Researcher: How does a nanobody grip a surface where exposed aromatic and aliphatic side chains lie among acids and arginines? It has to cover the greasy parts without stranding the charges. The target is a YokE-like PH domain-containing protein from a Chloroflexota bacterium.

Target sequence: MPLFIPKQETVIAFFEPLLEHGERIETAFWCEQRLPLWLAYLIDEVPLGDIVFMKIRHRYFACLTDRRLLFMGSSGMHNPIPAKLRYYPRASVSCKQFTNWFGGHVSMDLLIDGQLQRYRVPRSQINQARPCKSLDGQPGPGGPPTGVGQVAPPLT

Starting nanobody: QVQLVESGGGSVQAGGSLRLSCAASGQTSRINYLGWFRQAPGKEREGVAALRKSSGTTYYADSVKGRFTVSLDNAKNTVYLQMNSLKPEDTALYYCAALVVYYYGSDYYNDDEYWGQGTQVTVSA

Structure prediction before any mutation:
């Protein structure tokens, strides 16, 4: 049968090796990045656009710490892809939308360094993702990241 | 693409009733959910009532259960919110919203959200 999303403690374990000294994890969850609305319209106009969409789906394990928001790539079978790592200081992130569609999923829109990144949080992950609702562009309780280089641009 | 236009807002005294309408146009055959959200000044936007188009299943916030009814006229692509026994705390800007979910077979791969511009409901004590 298809793999289920790993339990939160397992997802946390994916991120523990990446933490700076003294950095503490607040939550971890799984989500999908939603395509920009203009790109979704474009794909509707091309033949076999649905198949193209499936190939460019971007799935992530997400981790919010007292310093950063981290994303690690996820396969369709919910295996981590550590080579697809992105992270941002909390001061770079504000939550612009956290819309609960009646317990079916959450639409989570994050403004990160002036660009909107749109995510879908499935029902099983909503409670774990809820701390992201409060992101407001302020540094976290652990302060800024101390030894981290520039985060990679989003693949999409 | 889906366009949503709300109507039916207004002012009413507590205990009164209002009926909101939301006309959907465009590629409405792809809509999975139609519903209502509201936002009062200084508060976060919250879900009020929604309907899954395929099954007719309805969903309500606890604060409106038994007082509000959502319904759909498929022929007109219009969703309604019947609001009875209105309270001052129901005062808000009410938004119609539609969710379009994209599948290939059984596999989800994207969704789009469409929002109306909102219609004001004011309930005086």
């Amino acid at each position: 049968m298809p793999l289920f999303i790993p339990k939160q403690e397992t997802v946390i374990a994916f991120f523990e090796p990446l933490l700076e000294h003294g950095e503490r994890i607040e939550t971890a969850f799984w989500c999908e990045q939603r395509l920009p609305l203009w790109l979704a319209y474009l794909i509707d106009e091309v033949p076999l656009g649905d198949i193209v969409f499936m190939k460019i789906r971007h799935r992530y394990f997400a981790c919010l710490t007292d310093r950063r928001l981290l994303f690690m790539g996820s396969s369709g079978m919910h295996n981590p892809i550590p080579a697809k790592l992105r992270y941002y200081p909390r001061a770079s992130v504000s939550c612009k939308q956290f819309t609960n569609w009646f317990g079916g999923h959450v639409s989570m829109d994050l403004l990160i360094d002036g660009q909107l990144q749109r995510y879908r949080v499935p029902r099983s992950q909503i409670n774990q993702a809820r701390p992201c609702k409060s992101l407001d562009g302020q540094p976290g309780p652990g302060g800024p990241p101390t030894g981290v280089g520039q985060v990679a641009p989003p693949l999409t | 693409q889906v366009q949503l236009v709300e109507s039916g807002g207004g002012s009413v005294q507590a205990g009164g009733s209002l009926r909101l309408s939301c006309a959907a146009s465009g590629q409405t055959s792809r809509i999975n959910y139609l519903g209502w959200f509201r936002q009062a000044p200084g508060k976060e936007r919250e879900g009020v009532a929604a309907l899954r188009k395929s099954s007719g299943t309805t969903y309500y916030a606890d604060s409106v259960k038994g007082r509000f009814t959502v319904s759909l006229d498929n022929a007109k692509n219009t969703v309604y919110l019947q609001m009875n026994s209105l309270k001052p705390e129901d005062t808000a800007l009410y938004y119609c919203a539609a969710l379009v979910v994209y599948y290939y077979g059984s596999d989800y791969y994207n969704d789009d959200e469409y929002w109306g511009q909102g219609t004001q409901v004011t309930v005086s004590a």

Modeller: Every structure and outcome here is computed, and none has been measured in an experiment. Numbering runs sequentially along each chain, with no antibody scheme. Initially, the nanobody's framework and CDR2 lie against the target's Thr99, Trp101 and Phe102, while CDR3 reaches across to a helical region and to the target's Arg34 and Arg120.

Researcher: Take the binder's Leu99, in CDR3. What does L99I do?

Modeller: Computed binding goes down sharply. Leucine rests against the target's Trp101 and His105, whereas the isoleucine variant has no dependable placement on the target. The two are isomers, so the likely issue is shape: isoleucine branches closer to the backbone.

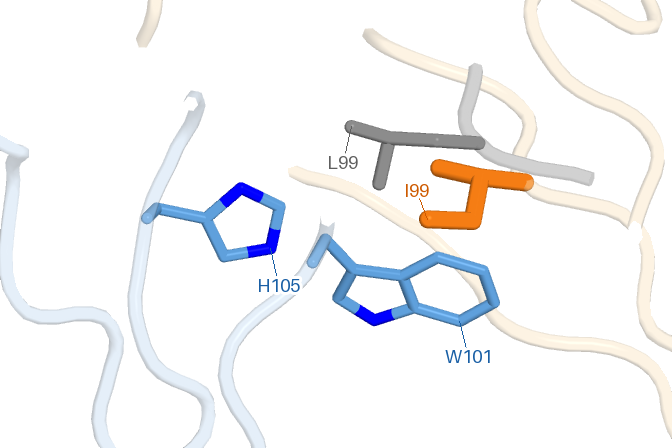
L99I beside Trp101 and His105, with the old side chain gray, the new one orange and target residues blue. These views use one predicted model apiece and draw its polar contacts as dashes; some don't hold up in repeat predictions, and the text doesn't count them.

Researcher: And L99P at the same position?

Modeller: Computed binding goes down, and again the pose is too uncertain to read contacts from. Proline lacks leucine's reach and restricts the backbone, and either could disturb the fit against the target's Trp101 and His105.

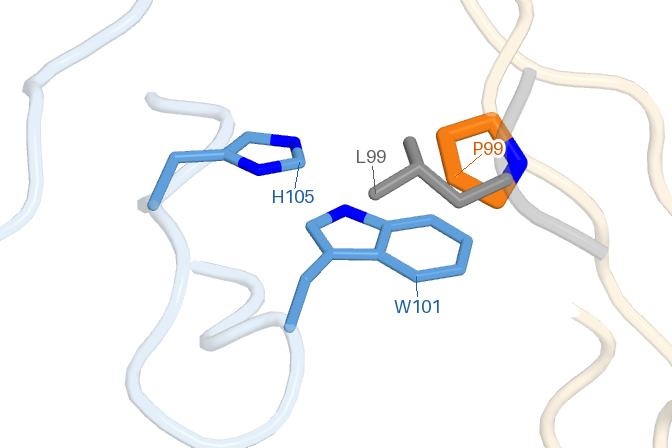
L99P with the target's Trp101 and His105.

Researcher: What about D111L, further along CDR3?

Modeller: That variant lowers computed binding. The binder's Asp111 forms salt bridges with the target's Arg34 and Arg120, while leucine only leans against His105 and Arg120. New packing by the binder's Tyr102 and Tyr104 apparently cannot repay the lost charge pairing. The starting sequence remains the working design.

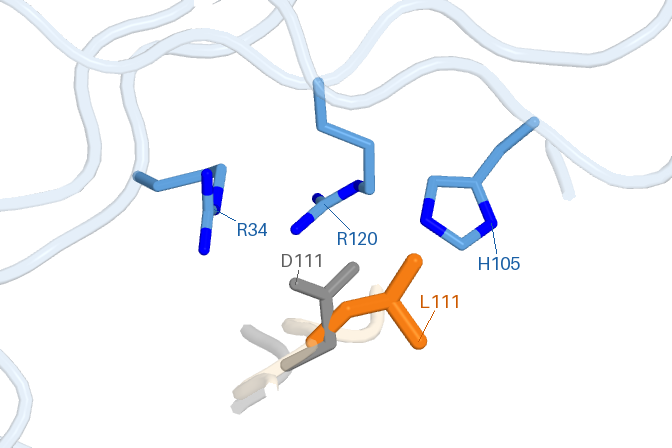
D111L among the target's Arg34, His105 and Arg120.

Researcher: In CDR1, how does Y33Q fare?

Modeller: Computed binding goes up, and this becomes the working design. The binder's Tyr33 has no consistent contact, but glutamine hydrogen bonds to the backbone of the target's Phe102. Its flexible amide plausibly reaches a polar group that the stiff ring cannot.

The binder's Asp111 also gains a hydrogen bond to the target's His105. There are costs: the binder's Phe37 leaves Phe102, and its Glu113 loses hydrogen bonds to Trp101 and Ser107 and ends up near the target's like-charged Asp109.

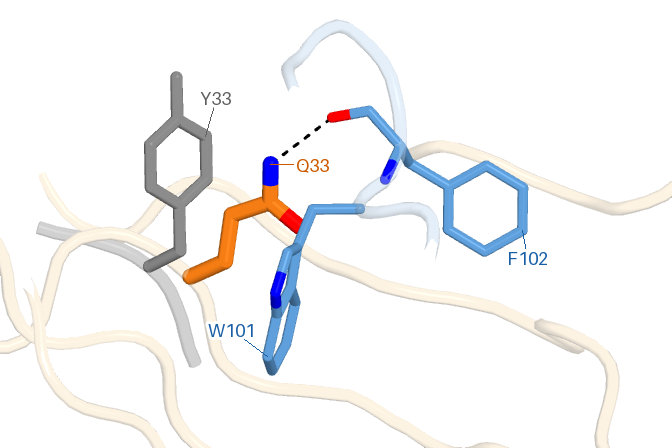
Y33Q next to the target's Trp101 and Phe102.

Researcher: With Gln33 in place, what follows from A98E at the base of CDR3?

Modeller: A drop in computed binding. Alanine and glutamate both only graze the target's Trp101, so the added charge finds no partner there. Some hydrogen bonds appear elsewhere, but the binder's Tyr104 loses the target's Met54, and its Tyr108 loses Glu32 and Arg57. The larger side chain may be shifting the loop.

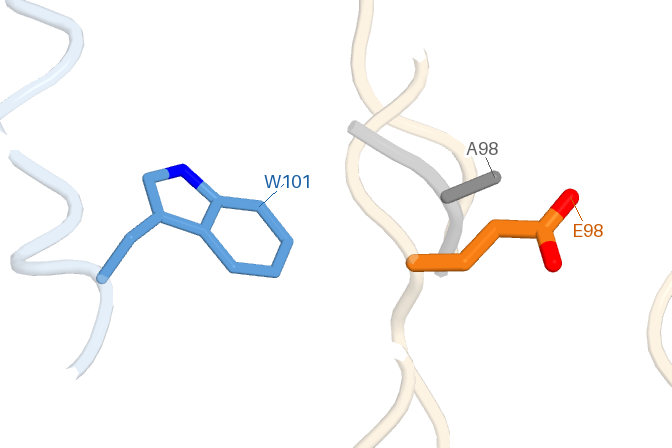
A98E near the target's Trp101.

Researcher: Back in CDR1, what does R30T do?

Modeller: It brings computed binding down. In the working design, the binder's Arg30 makes a salt bridge with Asp44 on a target helix. Threonine is short and neutral and keeps no lasting contact, which suggests that the long reach to this acid is useful.

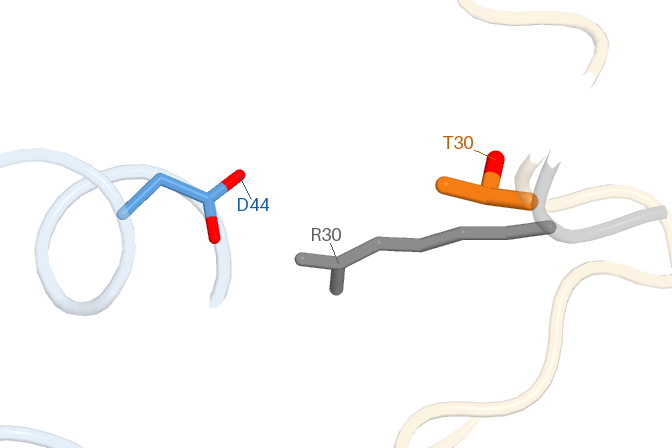
R30T and the target's Asp44.

Researcher: Suppose position 99 becomes small and polar, with L99S?

Modeller: Computed binding falls a long way. Serine still touches the target's Trp101 but loses His105, and the target's Arg34 trades its salt bridge with the binder's Glu113 for one with Asp112. Serine probably offers too little nonpolar surface for those rings.

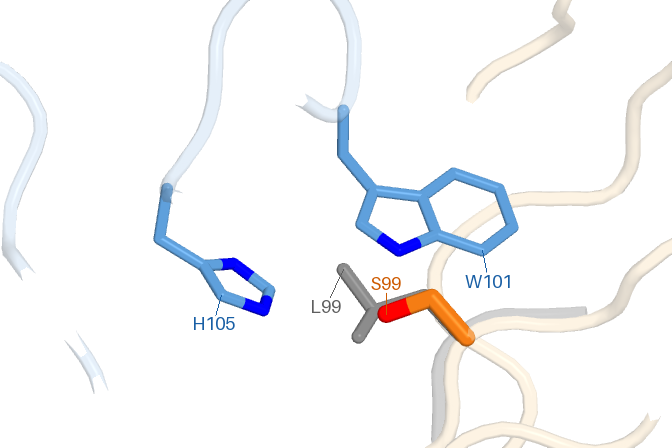
L99S beside the target's Trp101 and His105.

Researcher: And removing that side chain, with L99G?

Modeller: The fall in computed binding is large, and no reliable pose emerges. Glycine has no side chain to lay against the target's Trp101 and His105, and it may also loosen the loop.

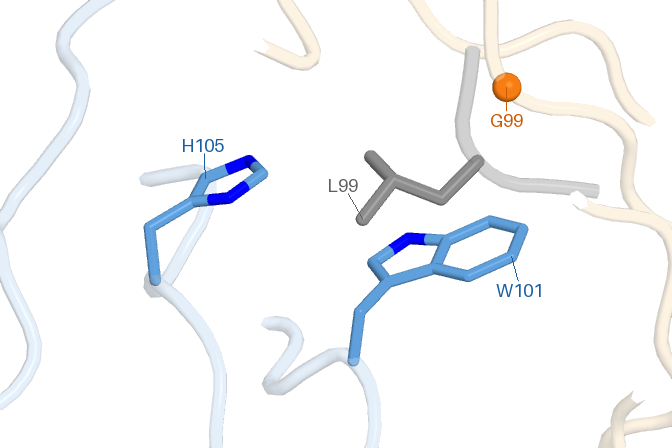
L99G with the target's Trp101 and His105.

Researcher: D111E keeps the charge and adds a methylene. What happens?

Modeller: Computed binding goes down steeply. In the working design, the binder's Asp111 pairs with the target's Arg34 and hydrogen bonds to His105. Glutamate keeps the His105 bond, adds one to Ser107 and moves its salt bridge to Arg120, while still touching Arg34. Those contacts look respectable and do not explain so large a loss, though giving up the Arg34 pairing may contribute.

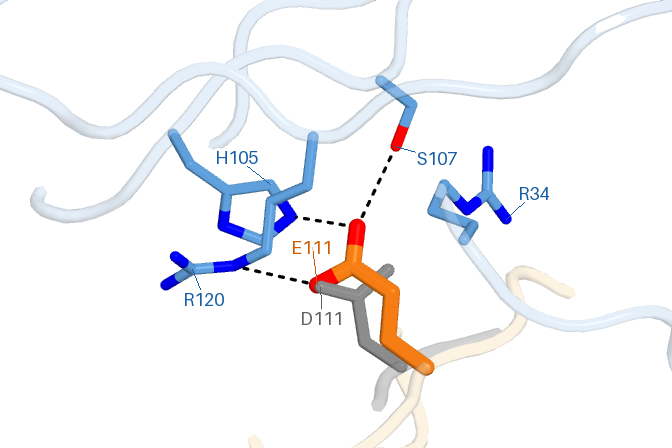
D111E among the target's Arg34, His105, Ser107 and Arg120.

Researcher: What about an acid at position 99, L99D?

Modeller: Here computed binding is much lower. Like serine, aspartate keeps the target's Trp101, loses His105 and comes with the same exchange of partners at Arg34. Burying a carboxylate against an aromatic face is probably costly too, since it must shed water.

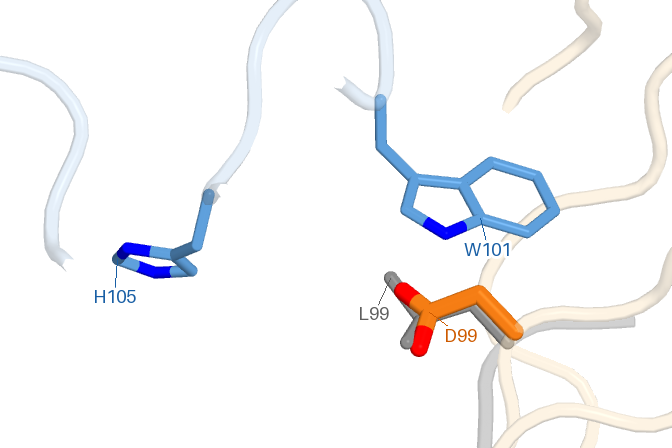
L99D beside the target's Trp101 and His105.

Researcher: And an aromatic ring there, L99Y?

Modeller: Down goes computed binding, though less than with serine or aspartate. Tyrosine contacts both the target's Trp101 and His105 and hydrogen bonds to the histidine, but the binder's Asp111 loses its own bond to that residue. Taken together, these variants suggest that leucine's particular size and shape matter, beyond simply touching both rings.

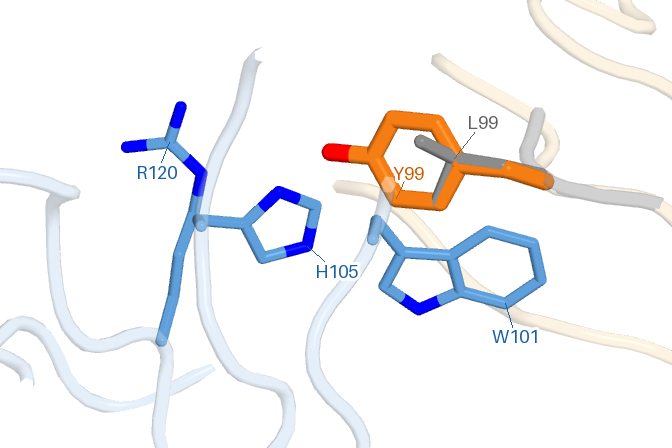
L99Y with the target's Trp101, His105 and Arg120.

Researcher: Moving to CDR2, how does Y59D compare?

Modeller: Computed binding goes down relative to the working design. The binder's Tyr59 covers the target's Phe102 and Gly103, while aspartate reaches only Phe102. A broad ring presumably suits this nonpolar loop better than a short, charged group.

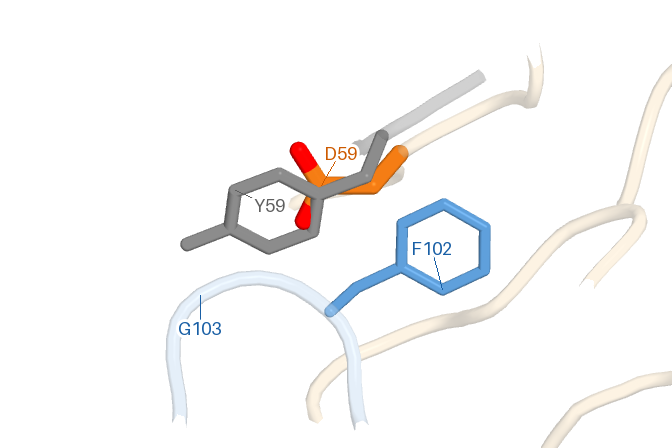
Y59D against the target's Phe102 and Gly103.

Researcher: What does N110S change in CDR3?

Modeller: It reduces computed binding. Serine preserves asparagine's hydrogen bond to the backbone of the target's Leu35 but loses the packing against that residue. The binder's Tyr104 also loses the target's Met54, and its Tyr108 loses a backbone hydrogen bond to Arg57. Asparagine's extra bulk may help seat this stretch of the loop.

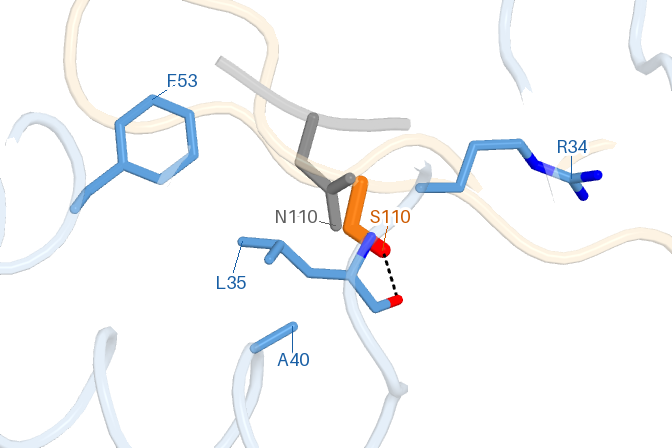
N110S near the target's Arg34, Leu35, Ala40 and Phe53.

Researcher: And its neighbour, with Y109L?

Modeller: Computed binding stays about level, and the working design keeps tyrosine. The binder's Tyr109 lies against the target's Phe53 and Arg57, and leucine retains only Phe53. Nonpolar contact with that ring may be most of what this position needs.

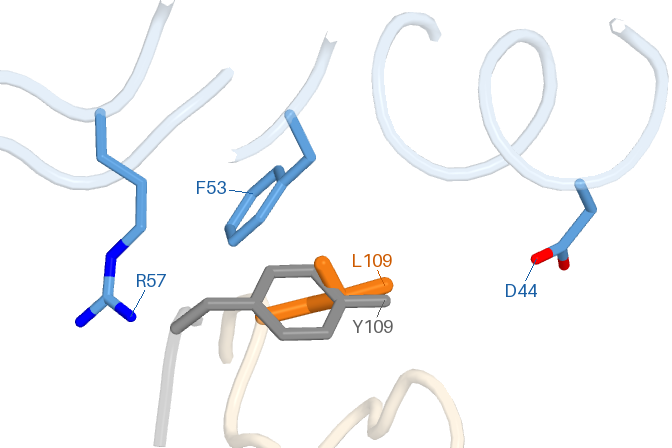
Y109L with the target's Asp44, Phe53 and Arg57.

Researcher: Y102F removes just a hydroxyl from CDR3. What is the result?

Modeller: Computed binding goes down. The binder's Tyr102 has no persistent contact in the working design, whereas phenylalanine settles against the target's Leu37, Ala40, Tyr41 and Asp44. The binder's Tyr108 does lose the target's Glu32, but the contacts give no clear explanation. Touching more of the target does not guarantee a better prediction.

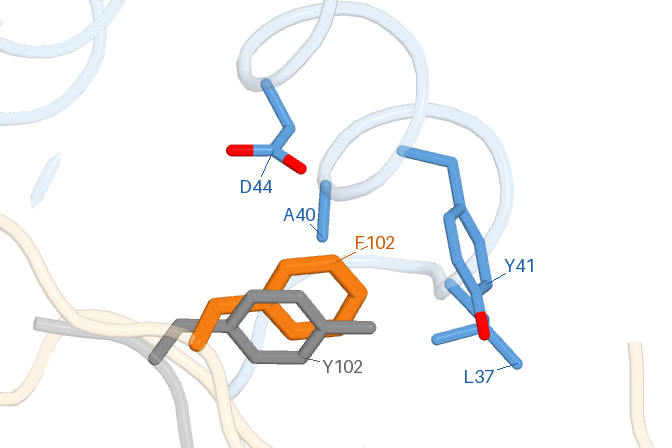
Y102F beside the target's Leu37, Ala40, Tyr41 and Asp44.

Researcher: What happens with D111P?

Modeller: The mutation sends computed binding down. Proline gives up the salt bridge to the target's Arg34 and the hydrogen bond to His105, and merely brushes Ala40 and Arg118. Leucine, glutamate and proline all lack the Arg34 salt bridge, which points to a need for aspartate's charge at aspartate's length.

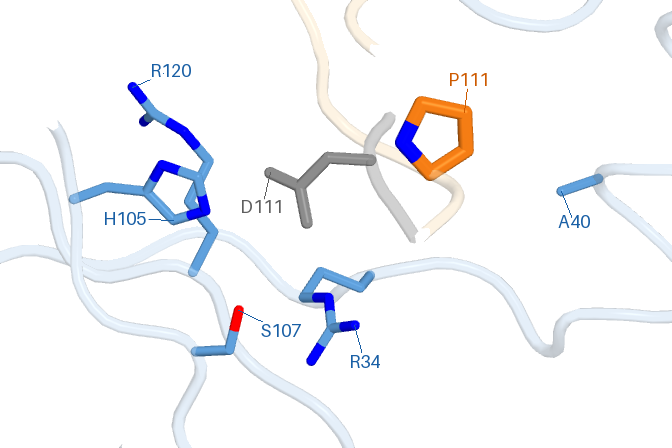
D111P among the target's Arg34, Ala40, His105, Arg120 and Ser107.

Researcher: And the adjacent acid, with D112H?

Modeller: Computed binding goes up, so histidine joins Gln33 in the working design. The binder's Asp112 touches the target's Leu37 and forms a salt bridge with Arg118. Histidine gives up that bridge but lies against both Leu37 and Tyr41, and the binder's Tyr109 gains contact with the target's Ile43. A ring seems to suit this hydrophobic helix face better than a carboxylate does.

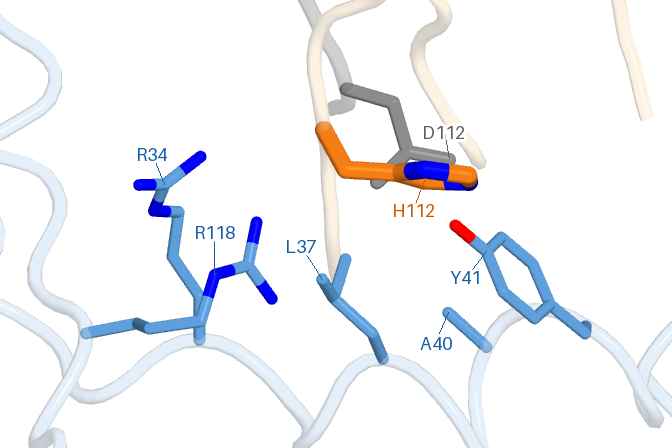
D112H with the target's Arg34, Leu37, Ala40, Tyr41 and Arg118.

Researcher: Which design comes out best overall?

Modeller: The one carrying Y33Q and D112H. Its computed binding is far above that of the starting nanobody, and its interface is predicted with confidence.

Final nanobody: QVQLVESGGGSVQAGGSLRLSCAASGQTSRINQLGWFRQAPGKEREGVAALRKSSGTTYYADSVKGRFTVSLDNAKNTVYLQMNSLKPEDTALYYCAALVVYYYGSDYYNDHEYWGQGTQVTVSA

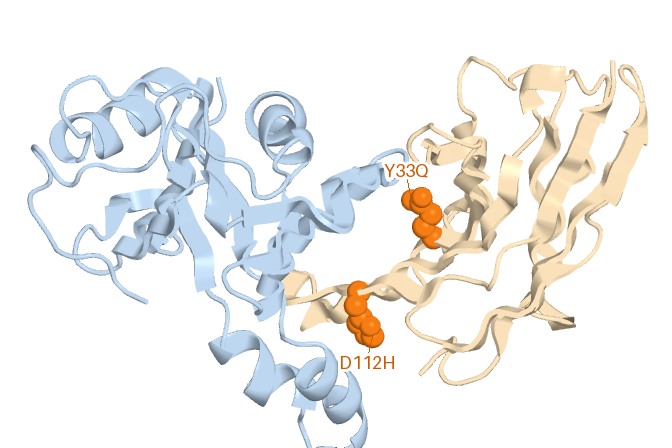
The whole final complex, with the target pale blue, the binder pale orange and side chains that differ from the start as orange spheres.

Researcher: So what does this target want from a binder?

Modeller: Around the target's Trp101, Phe102 and His105, the predictions favor closely fitted side chains: leucine at binder position 99, a broad ring at 59, and glutamine at 33 to reach the backbone. They favor aspartate at 111 beside the target's Arg34, arginine at 30 facing Asp44, and asparagine at 110 against Leu35. On the helices, they favor histidine at 112 against Leu37 and Tyr41, and accept tyrosine or leucine at 109 against Phe53. The binder's Tyr104 and Tyr108 also contribute contacts, though no variant replaces them.

The predictions argue against adding an acid at 98, putting one at 59 or 99, or dropping the hydroxyl at 102. Above all, they discourage treating similar side chains as interchangeable at 99 and 111, where even isoleucine for leucine or glutamate for aspartate carries a large computed cost.